Q: An arginine on a strand of the bacterial repressor NolR faces a cluster of acidic side chains on a helical, 91-residue minibinder.

The target, NolR, is: MYEITPEQNEFAEAAANFLSAMANPKRLLILSSLMETEMPVGALAMRVGLSQSALSQHLSKLRAQNLVSTRRDAQTIYYSTSSEAVAKVLHTITDIFGEGLPHGRQKTAAETAGLRAAKA

The starting binder is: MSELEKELKDEFLDFLEEEEEEYGEIARNFRILAAEKPLDEEGFKAFSKDAKELIKNVGEENEELAKKYEKVFKIVEKKYLELLKELEENQ

The two are predicted to dock like this:
């Protein structure tokens, strides 16, 4: 028997920080919504039923783990996510608990290719 | 929104983006609260209300961080009021 290495401790800490960023009902809904499409911050607040103050705090926690991105267009701030890790976790949640989130499943490569071909 | 109001609103958002260089997430969170609100007295009241709620929520988890939010809020509030005064003086 041998002790946990410093590298194993670092890995566990990073994984726990990632999971902690997602471990909230509203943050799951935020991420699921952003997996569907980029959204203005006002629209996102209305969709998930949050004040802008509460949304801002949740988005800050997601940004700290690089799970969301922003861009500004004039007076509108848009949020997006392209995190494959988020997609994998949301897919796993759907597998465990069933359908309940907006686009909670990780899309397969075939599903992604098919969707893009249909839009082209 | 009038042309001047749009220009001053853009100046306010640019100011907040510049403050992100020093204050990071704190300034960015205030920029989120300011976005999509008009630069007028009603927009200021809404922004101020949201900012104070944010500071309270932060303080429930981390009082020390909330004090940093309060410091940055005073800077941001001062700029907002300066721009409101400029808008009113040019009507």
């Amino acid at each position: 028997m041998y002790e946990i290495t410093p590298e194993q401790n670092e890995f566990a800490e990073a994984a726990a920080n990632f999971l902690s960023a997602m471990a909230n009902p509203k943050r799951l809904l935020i991420l699921s919504s952003l997996m569907e499409t980029e959204m203005p911050v006002g629209a996102l607040a209305m969709r998930v039923g949050l004040s802008q103050s509460a949304l801002s705090q949740h988005l800050s926690k997601l940004r700290a783990q690089n799970l969301v991105s922003t861009r500004r267009d004039a007076q509108t701030i848009y949020y997006s996510t392209s995190s494959e890790a988020v997609a994998k976790v949301l897919h796993t949640i759907t597998d465990i608990f069933g359908e309940g989130l907006p686009h909670g499943r990780q899309k397969t490569a075939a599903e992604t290719a098919g969707l893009r071909a249909a839009k082209a | 929104m009038s042309e001047l109001e749009k220009e001053l609103k853009d100046e306010f958002l640019d100011f907040l983006e510049e403050e992100e260089e020093e204050y990071g997430e704190i300034a960015r969170n205030f920029r989120i609260l300011a976005a999509e609100k008009p630069l007028d007295e009603e927009g200021f009241k809404a922004f101020s209300k949201d900012a104070k709620e944010l500071i309270k929520n932060v303080g429930e988890e981390n009082e020390e961080l909330a004090k940093k939010y309060e410091k940055v809020f005073k800077i941001v509030e001062k700029k907002y009021l300066e721009l409101l005064k400029e808008l009113e003086e040019n009507q």

How is a substitution in the binder judged?

A: Each variant is compared with the best design so far. All structures and effects come from computational prediction, not measurement.

Q: Binder loop residue E36 hydrogen-bonds to the backbone of target G42 and Q75 and rests on T76. Would you expect E36→N to destabilise the complex?

A: Yes, it is likely destabilised. No reliable binding pose emerges, perhaps because the shorter asparagine cannot span this site.

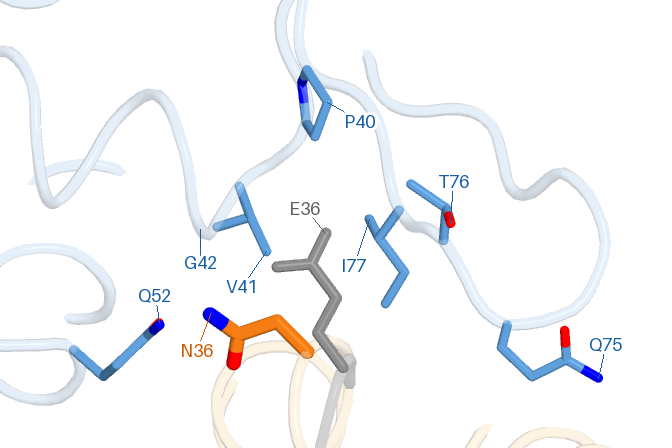
E36→N near target G42, Q75 and T76, with the old side chain gray, the new one orange and target residues blue. Here and below, any dashes link polar atoms that lie close in one sampled model; only those that persist from model to model count as bonds in the text.

Q: E17, on the binder's first helix, forms a salt bridge with that arginine, target R72. Is E17→L worse at binding?

A: Yes, it is predicted to be worse, and its placement is uncertain. Leucine cannot pair with a positive charge, which probably explains the loss.

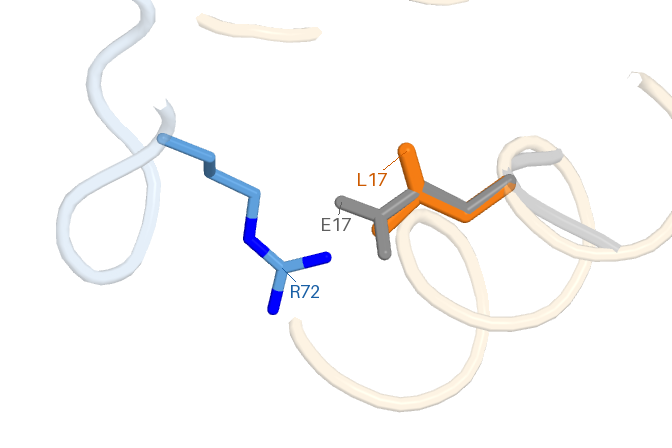
E17→L beside target R72, with the variant laid onto the earlier design's pose.

Q: On the same helix, D10 bridges to target R72 and hydrogen-bonds to Q75, while L13 lies against both. Could D10→N + L13→M give a tighter hold?

A: Yes, a far tighter predicted hold, and both are carried forward. N10 makes a backbone hydrogen bond with R72, M13 touches R72 and target I77, and binder I32 gains target L59. Flexible methionine may fit the hydrophobic surface better, though neither substitution is isolated.

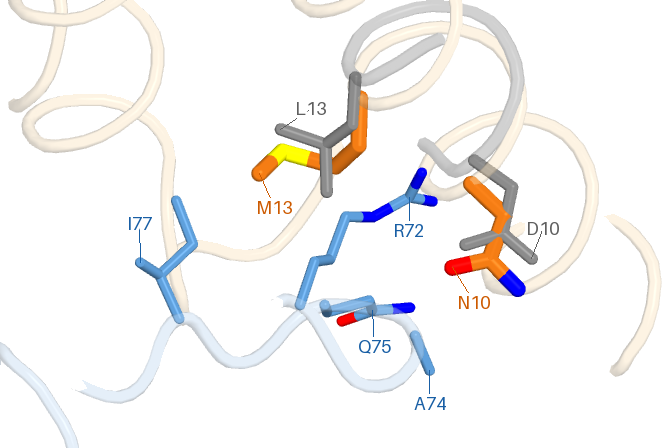
D10→N + L13→M among target R72, A74, Q75 and I77.

Q: On the binder's second helix, R28 presses against the like-charged target R63, and I32 contacts target V41, S56, L59 and Y79. Is complex formation favoured or disfavoured by R28→M + I32→E?

A: Favoured in the prediction, and this becomes the best design so far. M28 rests on target T70, while E32 hydrogen-bonds to S56 and Y79 and forms a salt bridge with R63. Together they plausibly turn repulsion into attraction.

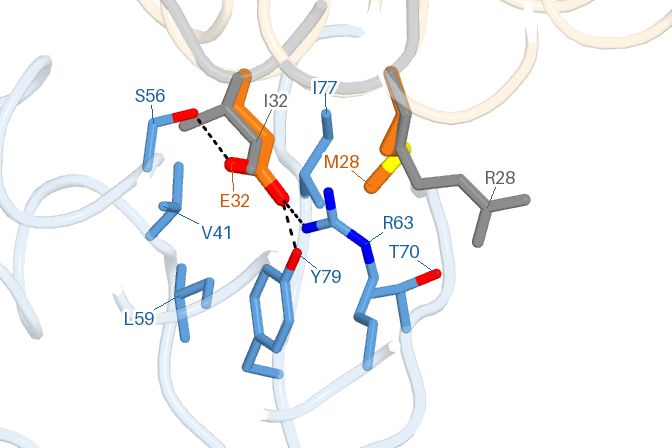
R28→M + I32→E near target S56, R63, T70 and Y79.

Q: Binder E25, also on the second helix, pairs with target R63, and E36 lies along target Q75 and T76. Would E25→Y + E36→I destabilise the complex?

A: Yes, probably severely. Y25 only grazes R63, and I36 shifts to target Q52. Losing either the salt bridge or the loop's backbone bond could be responsible.

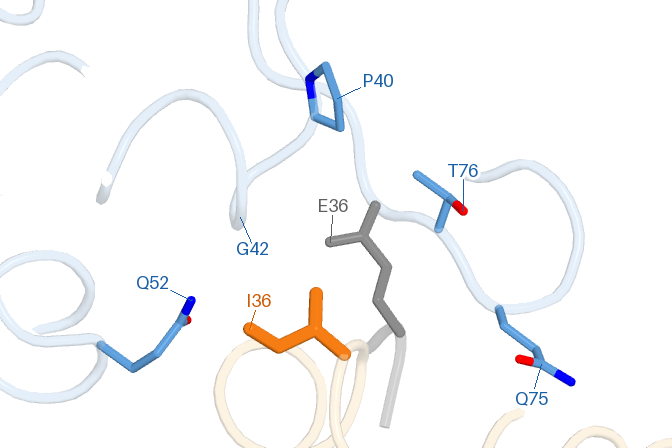
E36→I near target G42, Q52, Q75 and T76.

Q: Binder M13 now touches target Q75 and I77, and D50, on the third helix, makes a backbone hydrogen bond with target S53. Is M13→F + D50→H worse?

A: Yes, predicted binding is worse. F13 keeps those neighbours and adds R72, but H50 trades the hydrogen bond for contact with target Q52. That trade or the rigid phenyl ring may be the cost.

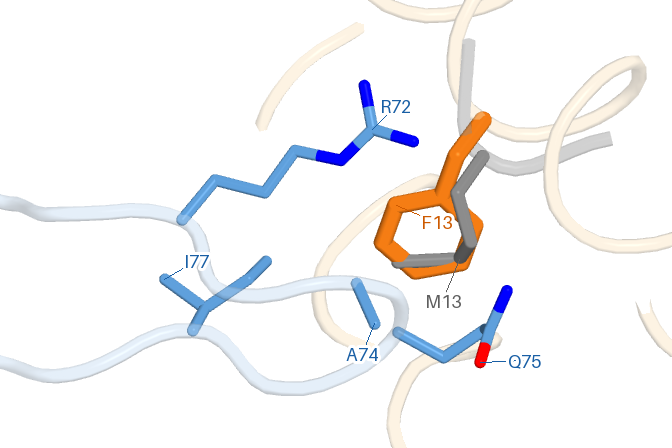
M13→F beside target R72, Q75 and I77.

Q: Binder L33 leans on target Q52, near where E36 meets Q75 and T76. Could L33→M + E36→L tighten the hold?

A: No, the modelled hold is much looser. M33 merely brushes target S53 and S56, while L36 moves to V41 and Q52. Binder E32 and D50 also lose hydrogen bonds, suggesting that the disturbance spreads.

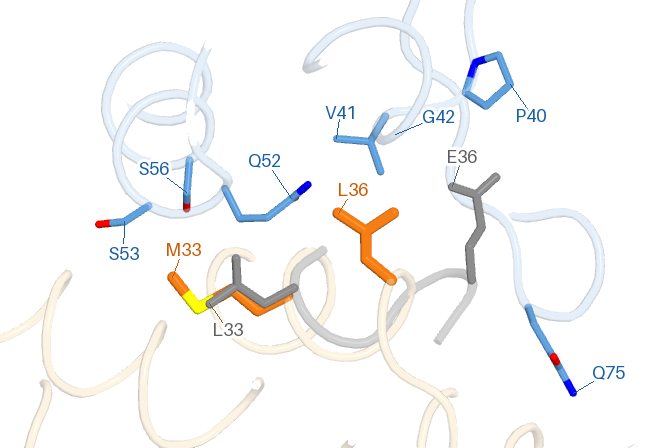
L33→M + E36→L among target V41, Q52, S53 and S56.

Q: Binder M28 contacts target T70, and A35, in the loop, contacts target I77. Does M28→H + A35→L favour complex formation?

A: No, it is computed to be strongly disfavoured. H28 hydrogen-bonds to target R63 and Y79, and L35 spreads over Q75, T76 and I77. Yet binder N10, E32 and E36 lose hydrogen bonds, so the bulkier leucine may be wedging the surfaces apart.

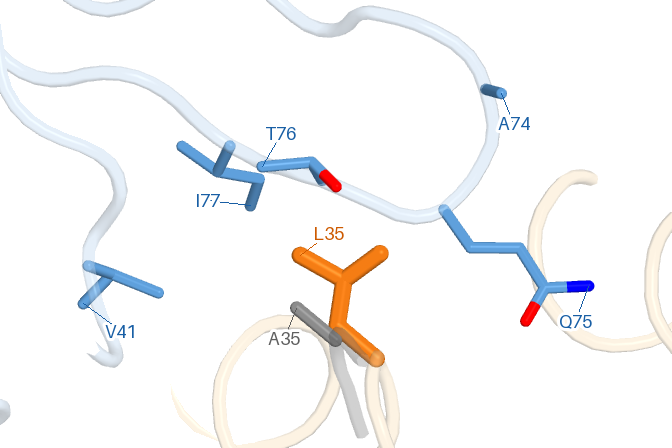
A35→L against target Q75, T76 and I77.

Q: Would you expect E25→Q, which neutralises the binder's salt-bridge partner for target R63, to destabilise the complex?

A: No, stability likely stays about the same, and E25 remains. Q25 hydrogen-bonds to target S60 and R63, which apparently makes up for the missing charge.

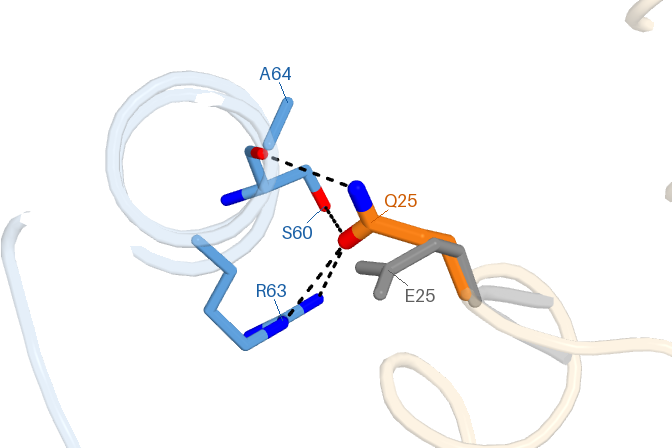
E25→Q beside target S60 and R63.

Q: Binder E53, on the third helix, hydrogen-bonds to target S51 and touches S53, while E36 adjoins target Q75 and T76. Is E36→S + E53→N worse?

A: Yes, it is predicted to be worse. S36 has no lasting target contact, and N53 hardly meets S53. Both side chains may simply be too short.

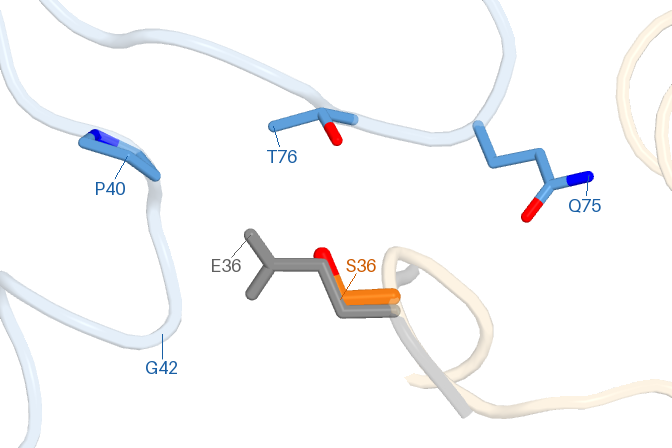
E36→S near target G42, Q75 and T76.

Q: Binder L54 sits against target Q57, and E25 pairs with target R63. Could E25→P + L54→I give a tighter hold?

A: No, a looser one is expected. I54 touches target S53 as well as Q57, but P25 scarcely reaches R63, and binder D50 loses its bond to S53. Proline offers no polar side chain and can strain a helix, making it a plausible cause.

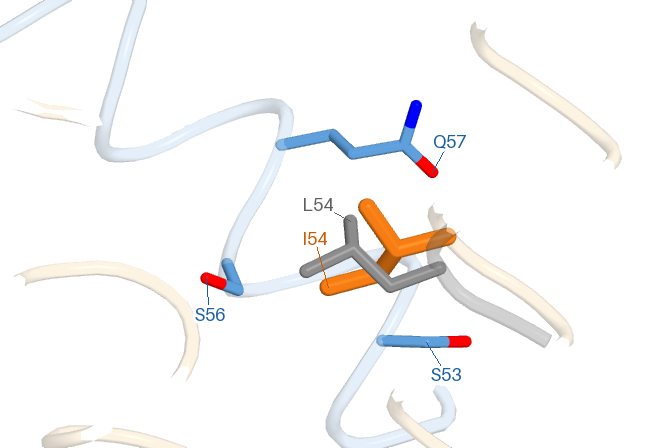
L54→I beside target S53, S56 and Q57.

Q: Binder N29 hydrogen-bonds to target S56, S60 and R63, and M28 rests on T70. Is complex formation favoured by M28→Q + N29→D?

A: No, it is heavily disfavoured in the model. Q28 moves to R63 and D29 forms a salt bridge there, but the serine bonds vanish, including binder E32's to S56. The new charge pair seems a poor exchange for that network, though either substitution could contribute.

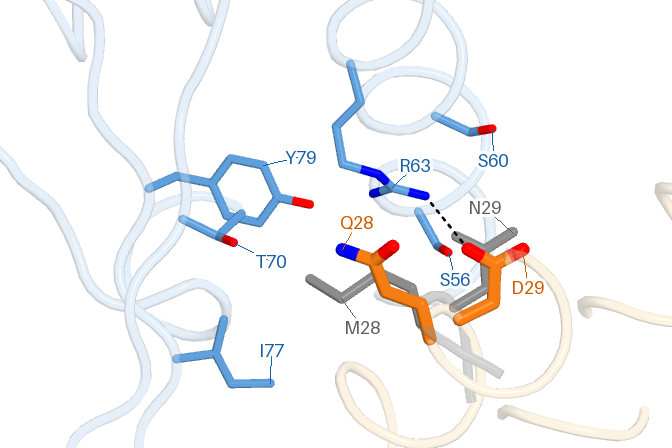
M28→Q + N29→D among target S56, S60, R63 and T70.

Q: Would E25→K, reversing the binder's charge opposite target R63, destabilise the complex?

A: Yes, it is likely destabilised by a large margin. K25 makes almost no contact with R63. Since neutral glutamine is tolerated, repulsion and missing hydrogen bonds explain this better than the lost salt bridge alone.

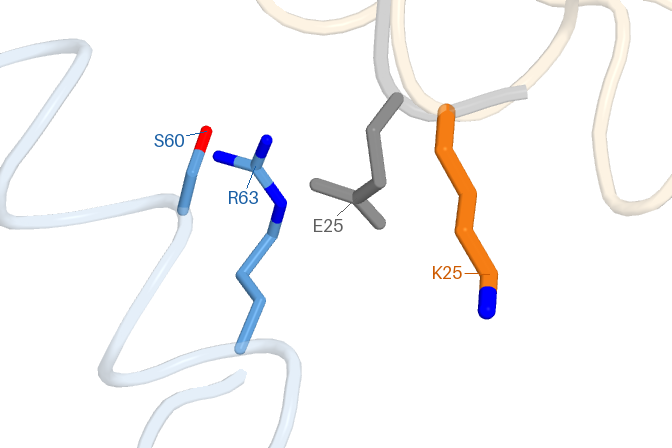
E25→K beside target S60 and R63.

Q: Binder E36 contacts target Q75 and T76, and binder E53 contacts target S51 and S53. Is E36→R + E53→G worse?

A: Yes, far worse by prediction. R36 preserves both loop contacts, while G53 loses the S51 bond and most contact with S53. Glycine may loosen the helix, or arginine's charge may not suit the loop site; the pairing leaves this open.

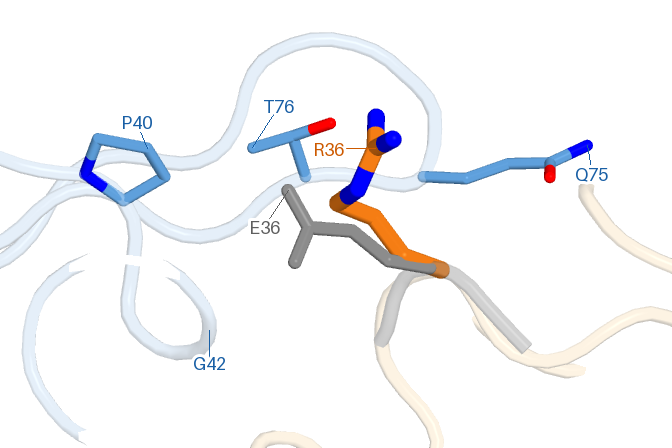
E36→R near target G42, Q75 and T76.

Q: Binder R31 lies on target I77, and E32 links target S56, R63 and Y79. Could R31→Y + E32→S tighten the hold?

A: No, the predicted hold is looser. Y31 touches both I77 and target R72, but S32 keeps only the Y79 hydrogen bond. Serine probably lacks the reach and charge to replace glutamate here.

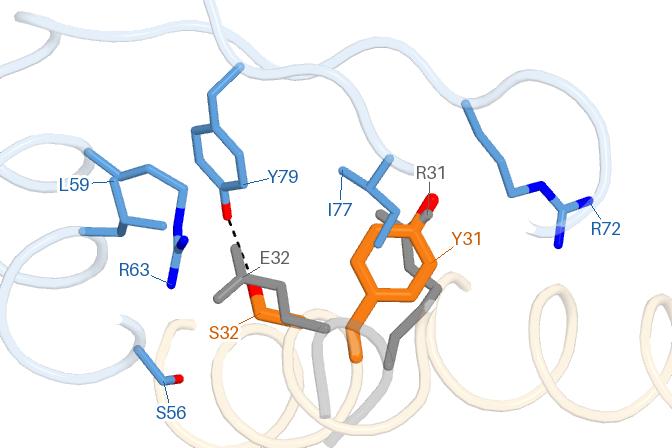
R31→Y + E32→S among target S56, R63, R72, I77 and Y79.

Q: Is complex formation favoured or disfavoured by R31→M alone, at that same contact with target I77?

A: Favoured in the model, giving a new best design so far. M31 still lies on I77. Binder E25 gains a hydrogen bond to target S60, although N29 loses those to S56 and R63. Methionine likely suits the hydrophobic I77 and removes a positive charge near target R72.

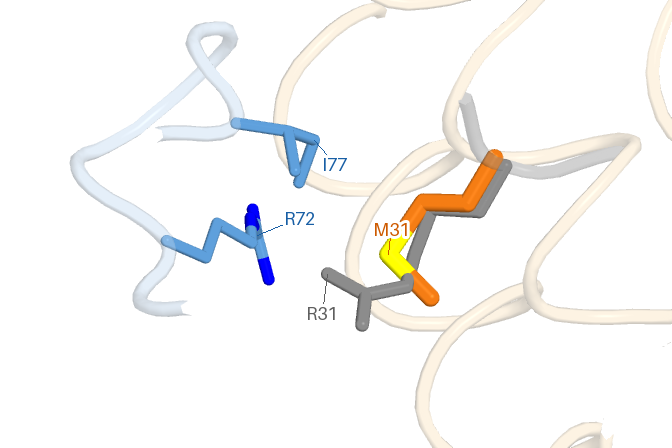
R31→M beside target R72 and I77.

Q: Binder D14 forms a salt bridge with target R72, and E36 hydrogen-bonds to target Q75 and T76. Would you expect D14→T + E36→N to destabilise the complex?

A: Yes, it is likely destabilised. T14 retains only a hydrogen bond to R72, and N36 finds no consistent partner. E36→N is already unfavourable alone, so threonine's share is unclear.

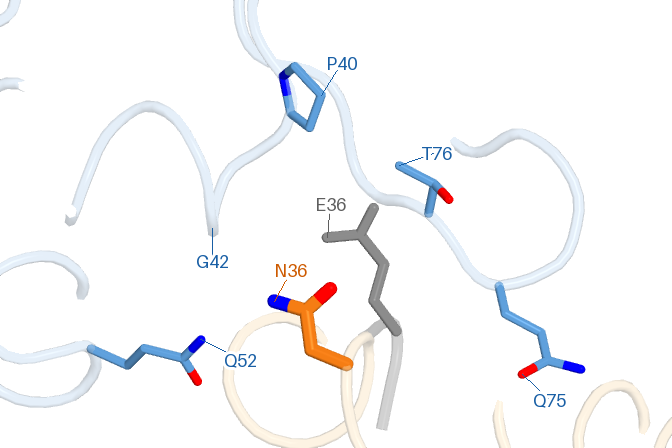
E36→N near target G42, Q75 and T76.

Q: Is D14→Q by itself, at that salt bridge with target R72, worse than the best design so far?

A: Yes, it is predicted to bind less well. Q14 hydrogen-bonds to R72, but a neutral amide apparently cannot stand in for the acid here, unlike at binder position 25.

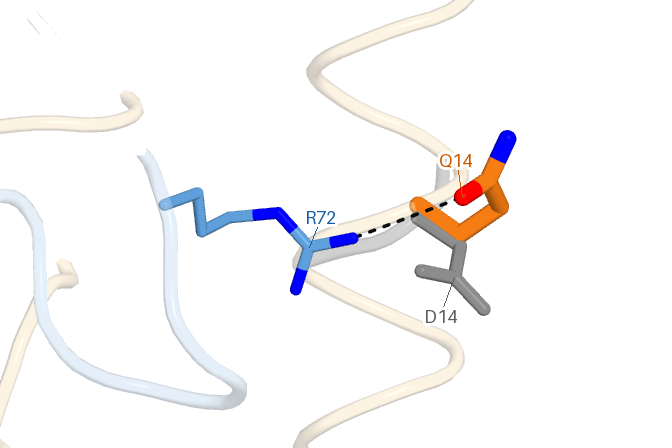
D14→Q beside target R72.

Q: K9, on the binder's first helix, touches target Q75, and E25 engages target S60 and R63. Could K9→G + E25→D give a tighter hold?

A: Yes, a tighter predicted hold, and both are kept. G9 all but leaves Q75, D25 preserves the S60 hydrogen bond and R63 salt bridge, and binder K37 gains a backbone hydrogen bond with Q75. The contacts do not clearly explain the gain or say which substitution supplies it.

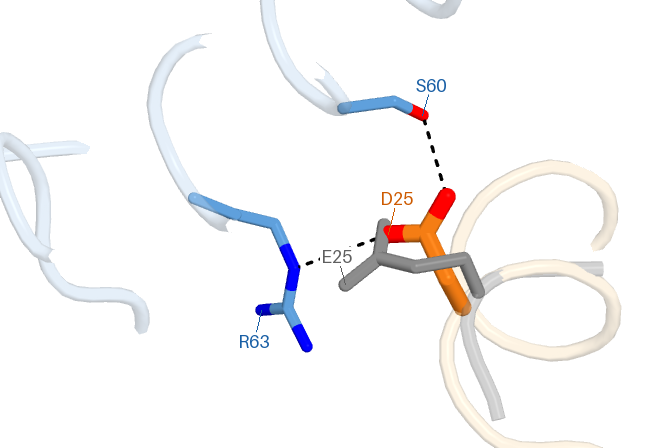
E25→D beside target S60 and R63.

Q: Which design is best overall?

A: The one carrying K9→G + D10→N + L13→M + E25→D + R28→M + R31→M + I32→E. It is predicted to bind far better than the start, with a confidently modelled interface.

Its sequence is: MSELEKELGNEFMDFLEEEEEEYGDIAMNFMELAAEKPLDEEGFKAFSKDAKELIKNVGEENEELAKKYEKVFKIVEKKYLELLKELEENQ

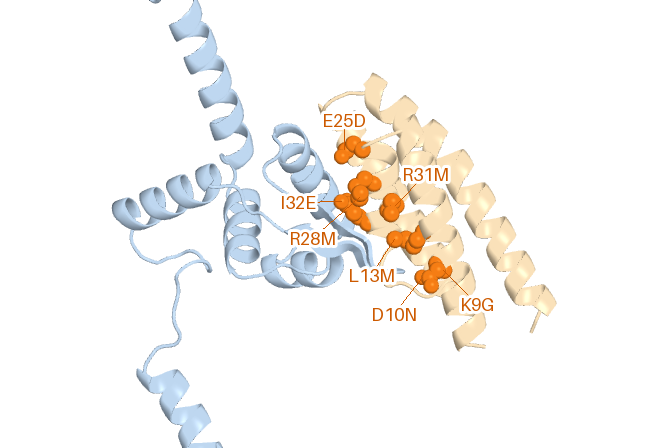
The final complex, with the target pale blue, the binder pale orange and side chains that differ from the start as orange spheres.

Q: What does this target want from a binder?

A: The predictions favour acids at binder positions 14 and 17, facing target R72. Opposite target S60 and R63, position 25 needs an acid or a hydrogen-bonding amide such as glutamine. Glutamate at 32 suits target S56 and Y79, with asparagine at 29 beside the serines.

They also favour methionine at 13 and 31 over target I77, and at 28 beside R63, though only position 31 is tested alone. In the loop, E36 is best kept against target G42, Q75 and T76, since every variant replacing it fares worse. The evidence for a small residue at 35, and for D50 and E53 near target S51 and S53, comes only from paired substitutions.

The predictions argue against positive charge near the target's arginines, against neutralising the acids at 14 and 17, and against adding bulk or contacts at the expense of existing hydrogen bonds.